Student: A tryptophan near the start of this target sits among loops from both chains of an antibody Fv. The target comes from a Rhizobium/Agrobacterium response regulator with a CheY-like receiver domain.

Target: MVNILIVEDQWLLSSAVEEAVLSLGHEAIGTATTAKEAYELADKAQVAFVDVNLIDGATGPEIGRRLAADGVTVVFMTGNPEQLGSGVDGALGVISKPVMDLELVETIQFATDHHAGRDCIAPKRFIAFH

Starting Fv: VH: EVQLVQSGAEVKKPGESLKISCKGSGYTKKSDLIGWVRQMPGKGLEWMGIIKFHTLFTRYSPSFQGQVTISADKSISTAYLQWSSLKASDTAMYYCARFSVTDPDSIFWGQGTLVTVSS VL: DIVMTQSPDSLAVSLGERATINCKSSQSLRSDMYQIDALAWYQQKPGQPPKLLIYWADKRQSGVPDRFSGSGSGTDFTLTISSLQAEDVAVYYCQQYYSSSMTFGQGTKVEIK

Modelled complex:
Amino acid sequence: MVNILIVEDQWLLSSAVEEAVLSLGHEAIGTATTAKEAYELADKAQVAFVDVNLIDGATGPEIGRRLAADGVTVVFMTGNPEQLGSGVDGALGVISKPVMDLELVETIQFATDHHAGRDCIAPKRFIAFH
Amino acid sequence: EVQLVQSGAEVKKPGESLKISCKGSGYTKKSDLIGWVRQMPGKGLEWMGIIKFHTLFTRYSPSFQGQVTISADKSISTAYLQWSSLKASDTAMYYCARFSVTDPDSIFWGQGTLVTVSS
Amino acid sequence: DIVMTQSPDSLAVSLGERATINCKSSQSLRSDMYQIDALAWYQQKPGQPPKLLIYWADKRQSGVPDRFSGSGSGTDFTLTISSLQAEDVAVYYCQQYYSSSMTFGQGTKVEIK
């Protein structure tokens, strides 16, 4: 069981991610739509899924960098992957929206297995940061 | 056939506590949100906050953060709105509404609970 | 929070004439996952709860007369009543449900001219 933070302003998407997280036997510790909300939930997070554009602007890259600096396994899930440039230090990488139901499950399994130090296979469309 | 049934009208004095309810009947899914909406006399609709039944997570409008408490009892499909100390300015109609991820045409409103706070 | 701004605040229209209400959001309501705009329109008459007219910006709720239509995308949305009837006198609200904040426009009062 892994504690997962979802940083996403679309409630339809965040709810779908929460359902997938719970169906895989993990804990959804909350949904954040701003940097402030993300940092308020961060101390319990082990894995985070982070969008680039949120209600408070394009704050996702800095949220991801800060979470990763604290040891959180960070994957970006966004319709604007170009805004991540060459990557975000400490984050695993990015998968661009839309993320289909099976691909969403694969992404959660990858991130949680990576966090646990298990052998893992990245989804086909996942772009790793170096 | 989903219905939201709210508790009855309340007449209260300033400083009293109050808890009003919103019960779903028929069908309430795990991913449902229940939102609370205030309408002051002669005014528009104001979003107060929501609760996700599945996780019990709440989110409040900044204007209502710390002013009310939203909670739920999943076992009876009921959401609550409560005040620890009512003010006369809390006199309003209060609606609950249900939103669902899986049923996009399934936005349902309760009938409203009139709360009157006067000396 | 996403700010929803309606115009006009009030509107007087002759019976049988077209009524047009505009709604603007402070950011896009377009879901890049579901390819829909998360906007609803409501009608509210005195002493009644709001009644859903339009969901996903342009989908008419079951039982709503076809004189009501929604249009627009992104940040700009319109409710149109093609031929105003006496029973259409009400206040109309737009609401975003893109985020869990679910904010409303300030409302537009529609009256018979």
């Amino acid at each position: 069981m892994v504690n997962i933070l979802i940083v996403e302003d679309q409630w339809l998407l965040s709810s779908a991610v929460e359902e997938a997280v719970l169906s895989l036997g993990h804990e959804a510790i909350g949904t954040a739509t701003t940097a402030k909300e993300a940092y308020e939930l961060a101390d319990k997070a082990q894995v985070a899924f982070v969008d680039v554009n949120l209600i408070d602007g394009a704050t996702g890259p800095e949220i991801g960098r800060r979470l990763a600096a604290d040891g959180v396994t960070v994957v970006f899930m966004t319709g604007n992957p170009e805004q991540l440039g060459s990557g975000v230090d400490g984050a695993l990488g990015v998968i661009s929206k839309p993320v289909m139901d099976l691909e969403l499950v694969e992404t959660i399994q990858f991130a949680t297995d990576h966090h646990a130090g298990r052998d893992c296979i990245a989804p086909k469309r996942f772009i790793a940061f170096h | 056939e989903v219905q939201l049934v709210q508790s009855g009208a309340e007449v209260k004095k300033p400083g009293e506590s109050l808890k009003i309810s919103c019960k779903g009947s028929g069908y309430t899914k795990k991913s449902d949100l229940i939102g609370w909406v205030r309408q002051m006399p002669g005014k528009g609709l104001e979003w107060m906050g929501i609760i996700k039944f599945h996780t019990l997570f709440t989110r409040y409008s900044p204007s209502f953060q710390g002013q009310v408490t939203i909670s739920a009892d999943k076992s009876i499909s009921t959401a609550y709105l409560q005040w620890s100390s009512l003010k006369a300015s809390d006199t309003a109609m209060y609606y609950c509404a249900r939103f669902s991820v899986t049923d996009p045409d399934s936005i349902f409103w309760g009938q409203g609970t009139l709360v009157t706070v006067s000396s | 929070d996403i700010v929803m701004t309606q115009s006009p605040d009030s509107l007087a229209v002759s019976l049988g004439e077209r009524a047009t209400i505009n709604c603007k959001s402070s950011q896009s309501l377009r879901s890049d996952m579901y390819q829909i705009d998360a906007l609803a329109w409501y009608q509210q008459k005195p002493g009644q709860p709001p009644k859903l007219l339009i969901y996903w910006a342009d989908k008419r709720q079951s039982g709503v007369p076809d004189r009501f239509s929604g249009s627009g995308s992104g940040t700009d949305f319109t409710l149109t009543i093609s031929s105003l009837q006496a029973e259409d006198v009400a206040v109309y609200y737009c609401q975003q449900y893109y985020s869990s904040s679910m904010t409303f426009g300030q409302g537009t009062k529609v009256e018979i001219k």

Tutor: That is target Trp11, numbering sequentially along each chain. Every structure and binding outcome here is computed, not measured. Each candidate is compared with the parent, the best design so far.

Student: Light-chain Asp32 hydrogen-bonds to target Gln10 and forms a salt bridge with Lys97. Where does D32T stand against the parent?

Tutor: Behind it in predicted binding. No reliable pose emerges, so contacts cannot explain why.

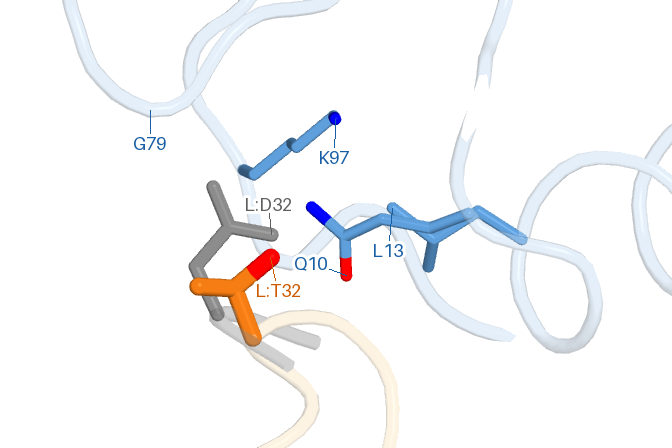
Light-chain D32T near target Gln10 and Lys97, with the old side chain gray, the new one orange and target residues blue. Only one of the repeated predictions is pictured each time, with dashes for its possible hydrogen bonds; some don't hold up in repeat predictions, and the text doesn't count them.

Student: Light-chain Ser31 also hydrogen-bonds to target Gln10. Does S31A make the association less stable?

Tutor: Yes, in the prediction. Alanine only grazes target Gln10 and Leu12. Losing the hydroxyl, and its hydrogen bond, is the likely cost.

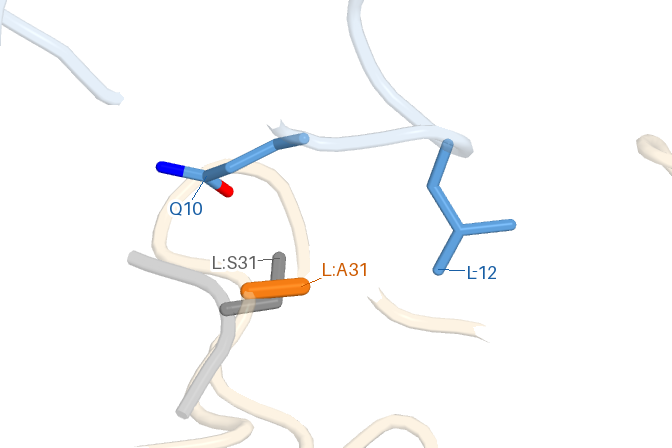
Light-chain S31A beside target Gln10 and Leu12.

Student: Would you expect heavy-chain S100I with light-chain D32G+Y98G+S100R to destabilise the complex? Both serines brush target Trp11, Asp32 holds Gln10 and Lys97, and Tyr98 contacts Asp9, Gln10 and the Trp11 backbone.

Tutor: Yes, severely, by the prediction. No dependable pose remains. Two glycines remove contacting side chains, but no single edit can be blamed.

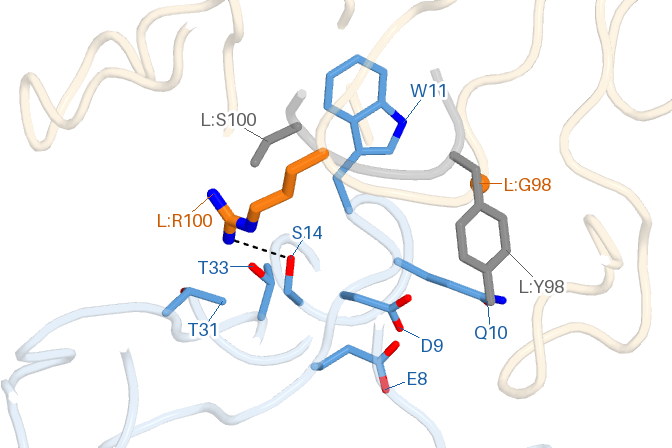
Light-chain S100R+Y98G near target Asp9, Gln10 and Trp11.

Student: Heavy-chain Thr102 has no steady target contact. With T102L, is binding tightened or loosened?

Tutor: Tightened, the prediction says, and this becomes the parent. Leucine packs against target Ser15, Ala16 and Glu19, probably because its longer nonpolar side chain reaches helix surface that threonine leaves uncovered.

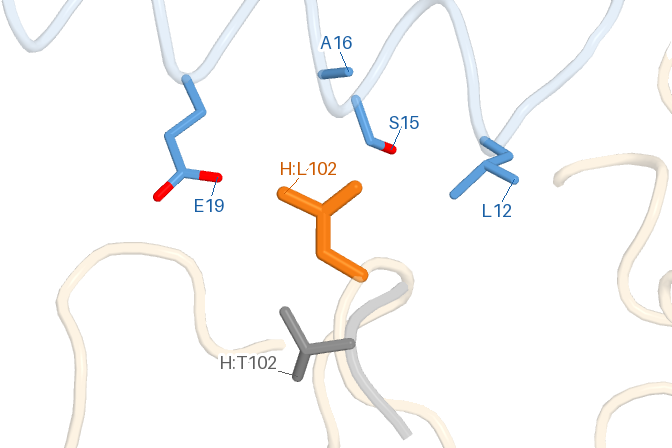
Heavy-chain T102L beside target Ser15, Ala16 and Glu19.

Student: Light-chain Met33 rests against target Leu13, Lys97, Pro98 and Val99. Where does M33N stand?

Tutor: Far ahead in predicted binding, so it is carried forward. Asparagine keeps the first three contacts and hydrogen-bonds to the backbone of target Val99. Its amide probably satisfies a polar group that methionine merely covers.

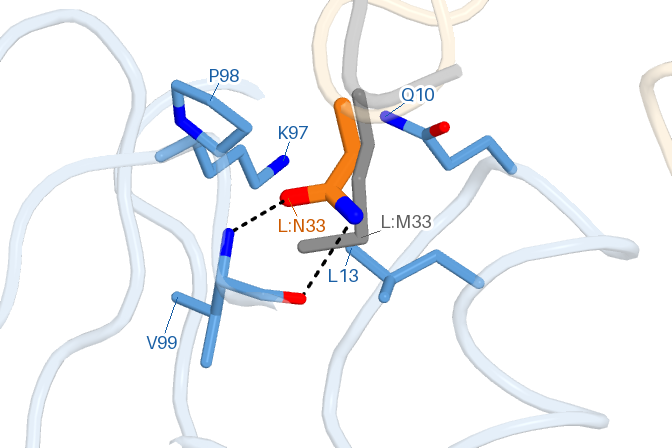
Light-chain M33N beside target Leu13, Lys97, Pro98 and Val99.

Student: Does heavy-chain R59G with light-chain D32N+N33D+Y98F weaken the association? Arg59 holds target Glu37 and the Thr31 backbone, Asp32 holds Gln10 and Lys97, Asn33 bonds to Val99, and Tyr98 contacts Asp9, Gln10 and Trp11.

Tutor: Yes, it is predicted to be much less stable. The pose shifts, glycine loses contact, and Asn32 and Phe98 barely reach the target. Asp33 pairs with target Lys97 but loses the Val99 bond and approaches the like-charged Glu8. Any of these could contribute.

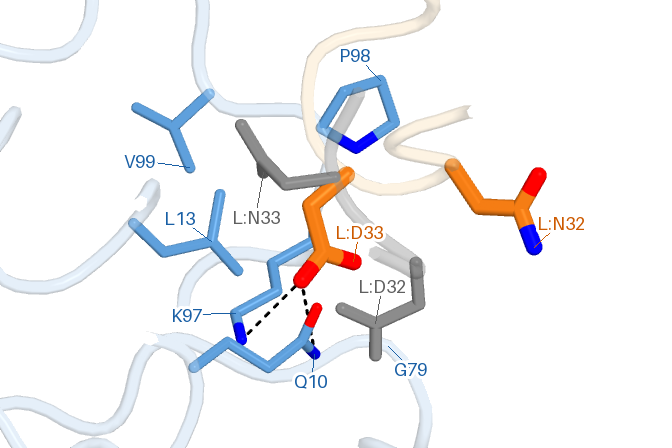
Light-chain N33D+D32N near target Gln10, Lys97 and Val99.

Student: Heavy-chain Val101 packs against target Trp11 and Leu12. Would you expect V101I to destabilise the complex?

Tutor: No, predicted stability stays about the same, and the parent stays too. Isoleucine packs against Trp11 alone, so the extra carbon seems to add nothing.

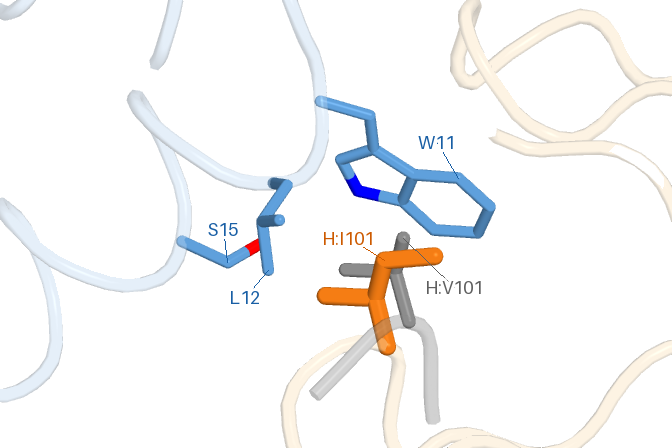
Heavy-chain V101I beside target Trp11 and Leu12.

Student: Light-chain Asp32 still holds target Gln10 and Lys97. Does D32L tighten or loosen binding?

Tutor: It loosens it greatly in the model. Leucine bonds to Gln10 only through backbone, and light-chain Asn33 loses its packing on target Lys97. A greasy side chain probably suits these polar neighbours poorly.

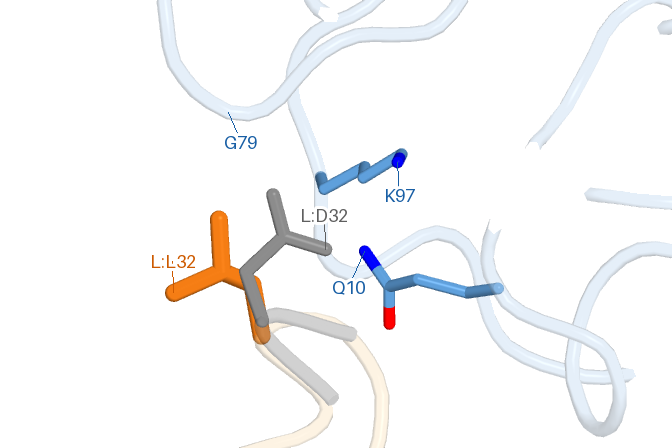
Light-chain D32L near target Gln10 and Lys97.

Student: Where does heavy-chain I50L+R59W+L102N with light-chain D32Y stand? Ile50 touches target Trp11, Arg59 holds Thr31 and Glu37, Leu102 covers Ser15 and Glu19, and Asp32 holds Gln10 and Lys97.

Tutor: Far behind, as predicted. Leu50 keeps its contact, but Trp59 finds no steady partner, Asn102 packs only on target Ala16, and Tyr32 skims Gln10 and Pro98. The polar links and helix packing probably suffer together.

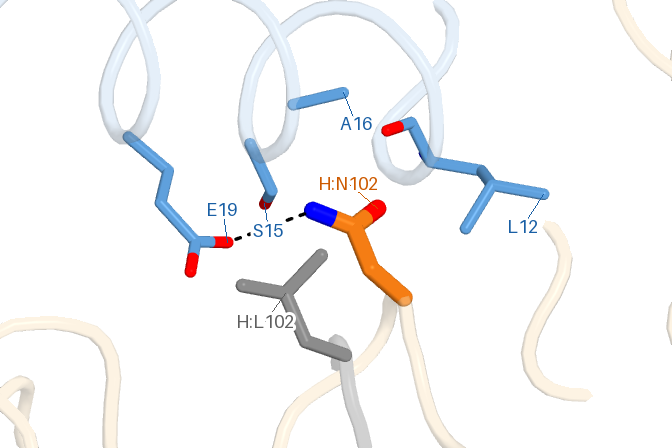
Heavy-chain L102N near target Ser15, Ala16 and Glu19.

Student: Heavy-chain Leu33 lies against target Trp11. Does L33D make the association less stable?

Tutor: No, computed stability is about the same, and the edit is not kept. Aspartate still packs against Trp11 and hydrogen-bonds to it, which may offset the smaller nonpolar surface.

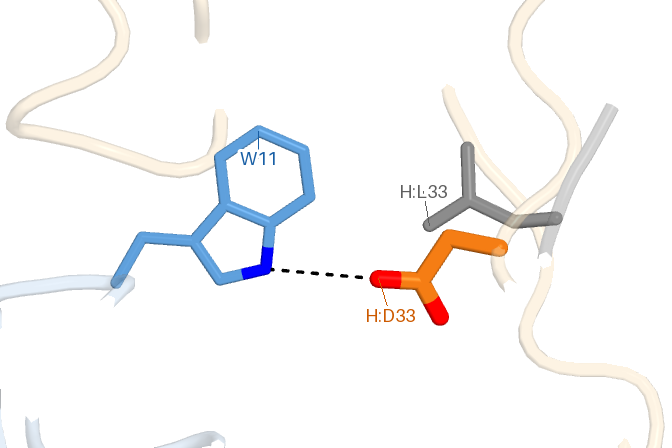
Heavy-chain L33D beside target Trp11.

Student: Heavy-chain Thr55 makes no lasting target contact. Would T55N destabilise the complex?

Tutor: No, predicted stability hardly changes, so the parent stands. Asparagine brushes target Glu18, Ala28 and Gly30, perhaps too lightly to matter.

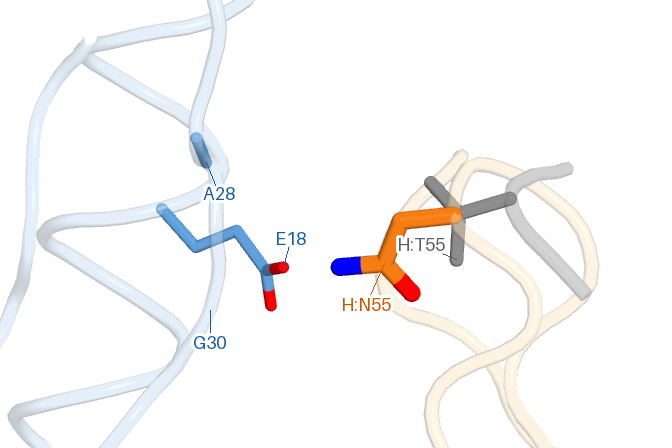
Heavy-chain T55N near target Glu18, Ala28 and Gly30.

Student: Does heavy-chain T55N+V101I with light-chain Y97L+S99T tighten or loosen binding? Thr55 has no steady partner, Val101 touches target Trp11 and Leu12, Tyr97 touches Trp11, and Ser99 grazes Asp9 and Trp11.

Tutor: The prediction is tighter binding, and all four edits enter the parent. Asn55 hydrogen-bonds to the backbone of target Ala28, Ile101 and Leu97 keep the old packing, and Thr99 remains peripheral. Heavy-chain Lys30 and Ser31 also gain helix contacts. Neither heavy-chain edit helps alone, so the gain may come from the light-chain edits or the combination.

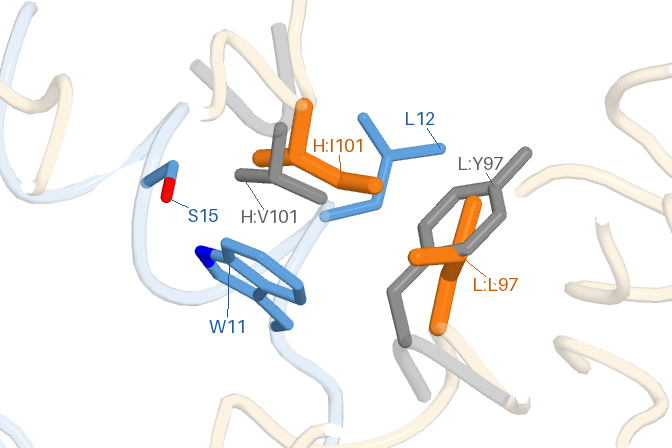
Heavy-chain V101I and light-chain Y97L near target Trp11 and Leu12.

Student: In this parent, light-chain Asp32 again holds target Gln10 and Lys97. Where does D32S stand?

Tutor: Level in predicted binding, and it is not adopted. Serine keeps the Gln10 hydrogen bond without the salt bridge, suggesting that the charge is dispensable here.

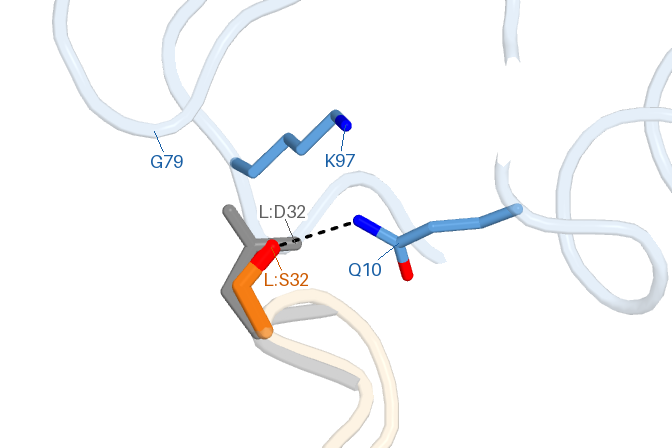
Light-chain D32S near target Gln10 and Lys97.

Student: Does heavy-chain L33D+F57M+L102G with light-chain S31R weaken the association? Leu33 touches target Trp11, Phe57 touches Gly30, Leu102 covers Ser15, Ala16 and Glu19, and Ser31 bonds to Gln10.

Tutor: Yes, greatly, in the prediction. The pose moves: Asp33 bonds to target Trp11 and Ser15, Met57 touches Trp11 and Thr31, and Arg31 reaches Asp9 and Asn53. Gly102 holds nothing. Lost helix packing is a plausible cause, though not isolated.

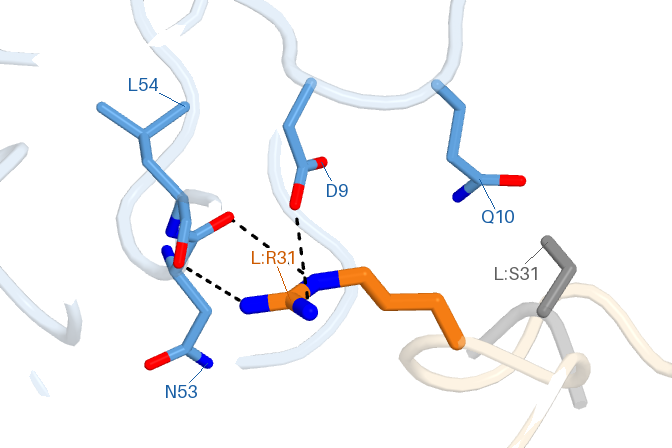
Light-chain S31R near target Asp9, Gln10 and Asn53, with the old binder laid onto the new pose.

Student: Would light-chain D32N alone destabilise the complex, given aspartate's links to target Gln10 and Lys97?

Tutor: No, stability is predicted to stay much the same, and the parent is unchanged. Like serine, asparagine keeps the Gln10 bond, which seems to be what counts. Threonine is polar too, yet fares worse in the starting design, so shape or context may also matter.

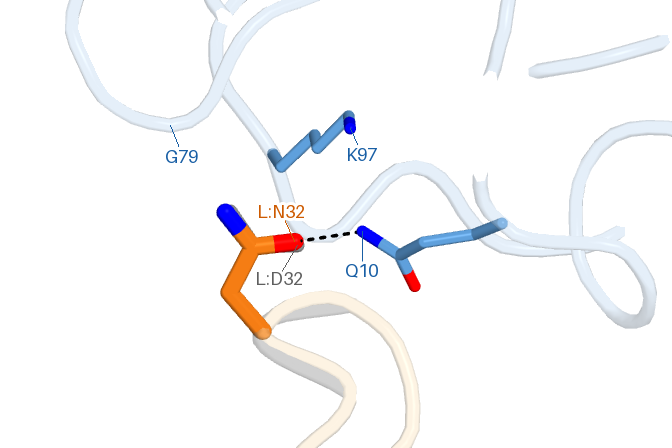
Light-chain D32N near target Gln10 and Lys97.

Student: Heavy-chain Arg59 bonds to the target's Thr31 backbone and pairs with Glu37. With R59F, is binding tightened or loosened?

Tutor: Much loosened, according to the model. Phenylalanine packs against target Trp11 and Thr31 but can make neither polar link, and heavy-chain Lys30 and Ser31 lose helix contacts. Packing apparently cannot replace arginine's reach and charge.

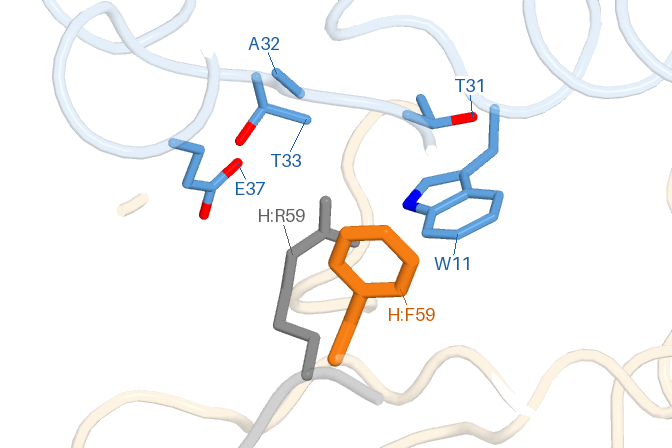
Heavy-chain R59F near target Trp11, Thr31 and Glu37.

Student: Where does heavy-chain S31V+R59Q+L102V with light-chain L97I stand? Ser31 contacts target Ser15, Glu18 and Glu19, Arg59 holds Thr31 and Glu37, Leu102 covers Ser15, Ala16 and Glu19, and Leu97 touches Trp11.

Tutor: Behind the parent in predicted binding. Val31 keeps only target Ser15, Gln59 barely reaches Glu37, and Val102 loses steady contact, while Ile97 makes a backbone hydrogen bond with Trp11. The heavy-chain losses probably add up, though their shares are unknown.

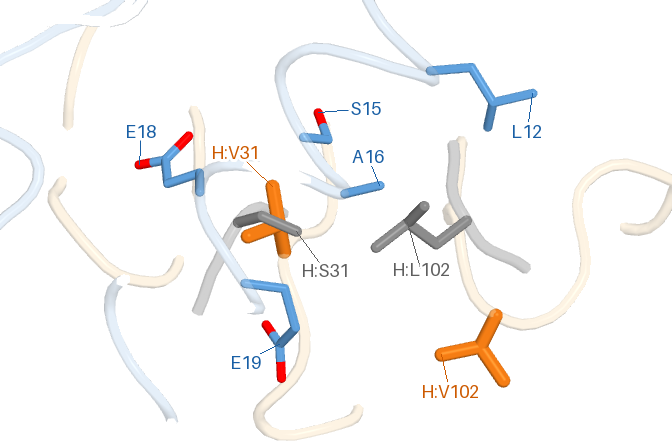
Heavy-chain S31V+L102V near target Ser15, Glu18 and Glu19.

Student: Which design is best overall?

Tutor: The one with heavy-chain T55N+V101I+T102L and light-chain M33N+Y97L+S99T. It is predicted to bind far better than the start, with a confidently modelled interface.

Final Fv: VH: EVQLVQSGAEVKKPGESLKISCKGSGYTKKSDLIGWVRQMPGKGLEWMGIIKFHNLFTRYSPSFQGQVTISADKSISTAYLQWSSLKASDTAMYYCARFSILDPDSIFWGQGTLVTVSS VL: DIVMTQSPDSLAVSLGERATINCKSSQSLRSDNYQIDALAWYQQKPGQPPKLLIYWADKRQSGVPDRFSGSGSGTDFTLTISSLQAEDVAVYYCQQLYTSSMTFGQGTKVEIK

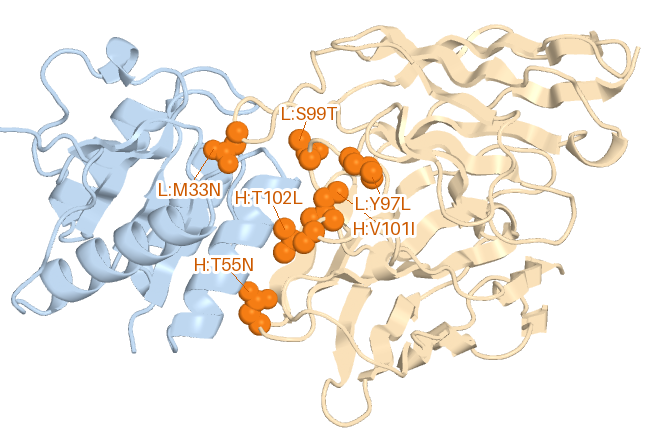
The whole final complex, with the target pale blue, the binder pale orange and side chains that differ from the start as orange spheres.

Student: What does this target want from a binder?

Tutor: The predictions favor a largely nonpolar cradle for target Trp11, formed by heavy-chain Leu33, Phe99 and Ile101 and light-chain Leu97 and Met102. It tolerates some variation, including a hydrogen-bonding aspartate at heavy-chain 33. Along the target's helix, they favor leucine at heavy-chain 102 to cover Ser15, Ala16 and Glu19, while heavy-chain Ser31, Lys52 and His54 make polar contacts with Glu18 or Glu19.

Around that core, they favor well-placed polar groups: asparagine at light-chain 33 for the target's Val99 backbone, serine at light-chain 31 and aspartate, serine or asparagine at light-chain 32 for Gln10, and arginine at heavy-chain 59 for Thr31 and Glu37.

They disfavor alanine at light-chain 31, leucine or threonine at light-chain 32, and phenylalanine at heavy-chain 59. Every candidate that replaces heavy-chain Leu102 or light-chain Tyr98 also falls behind, though always alongside other edits, so that warning is less certain.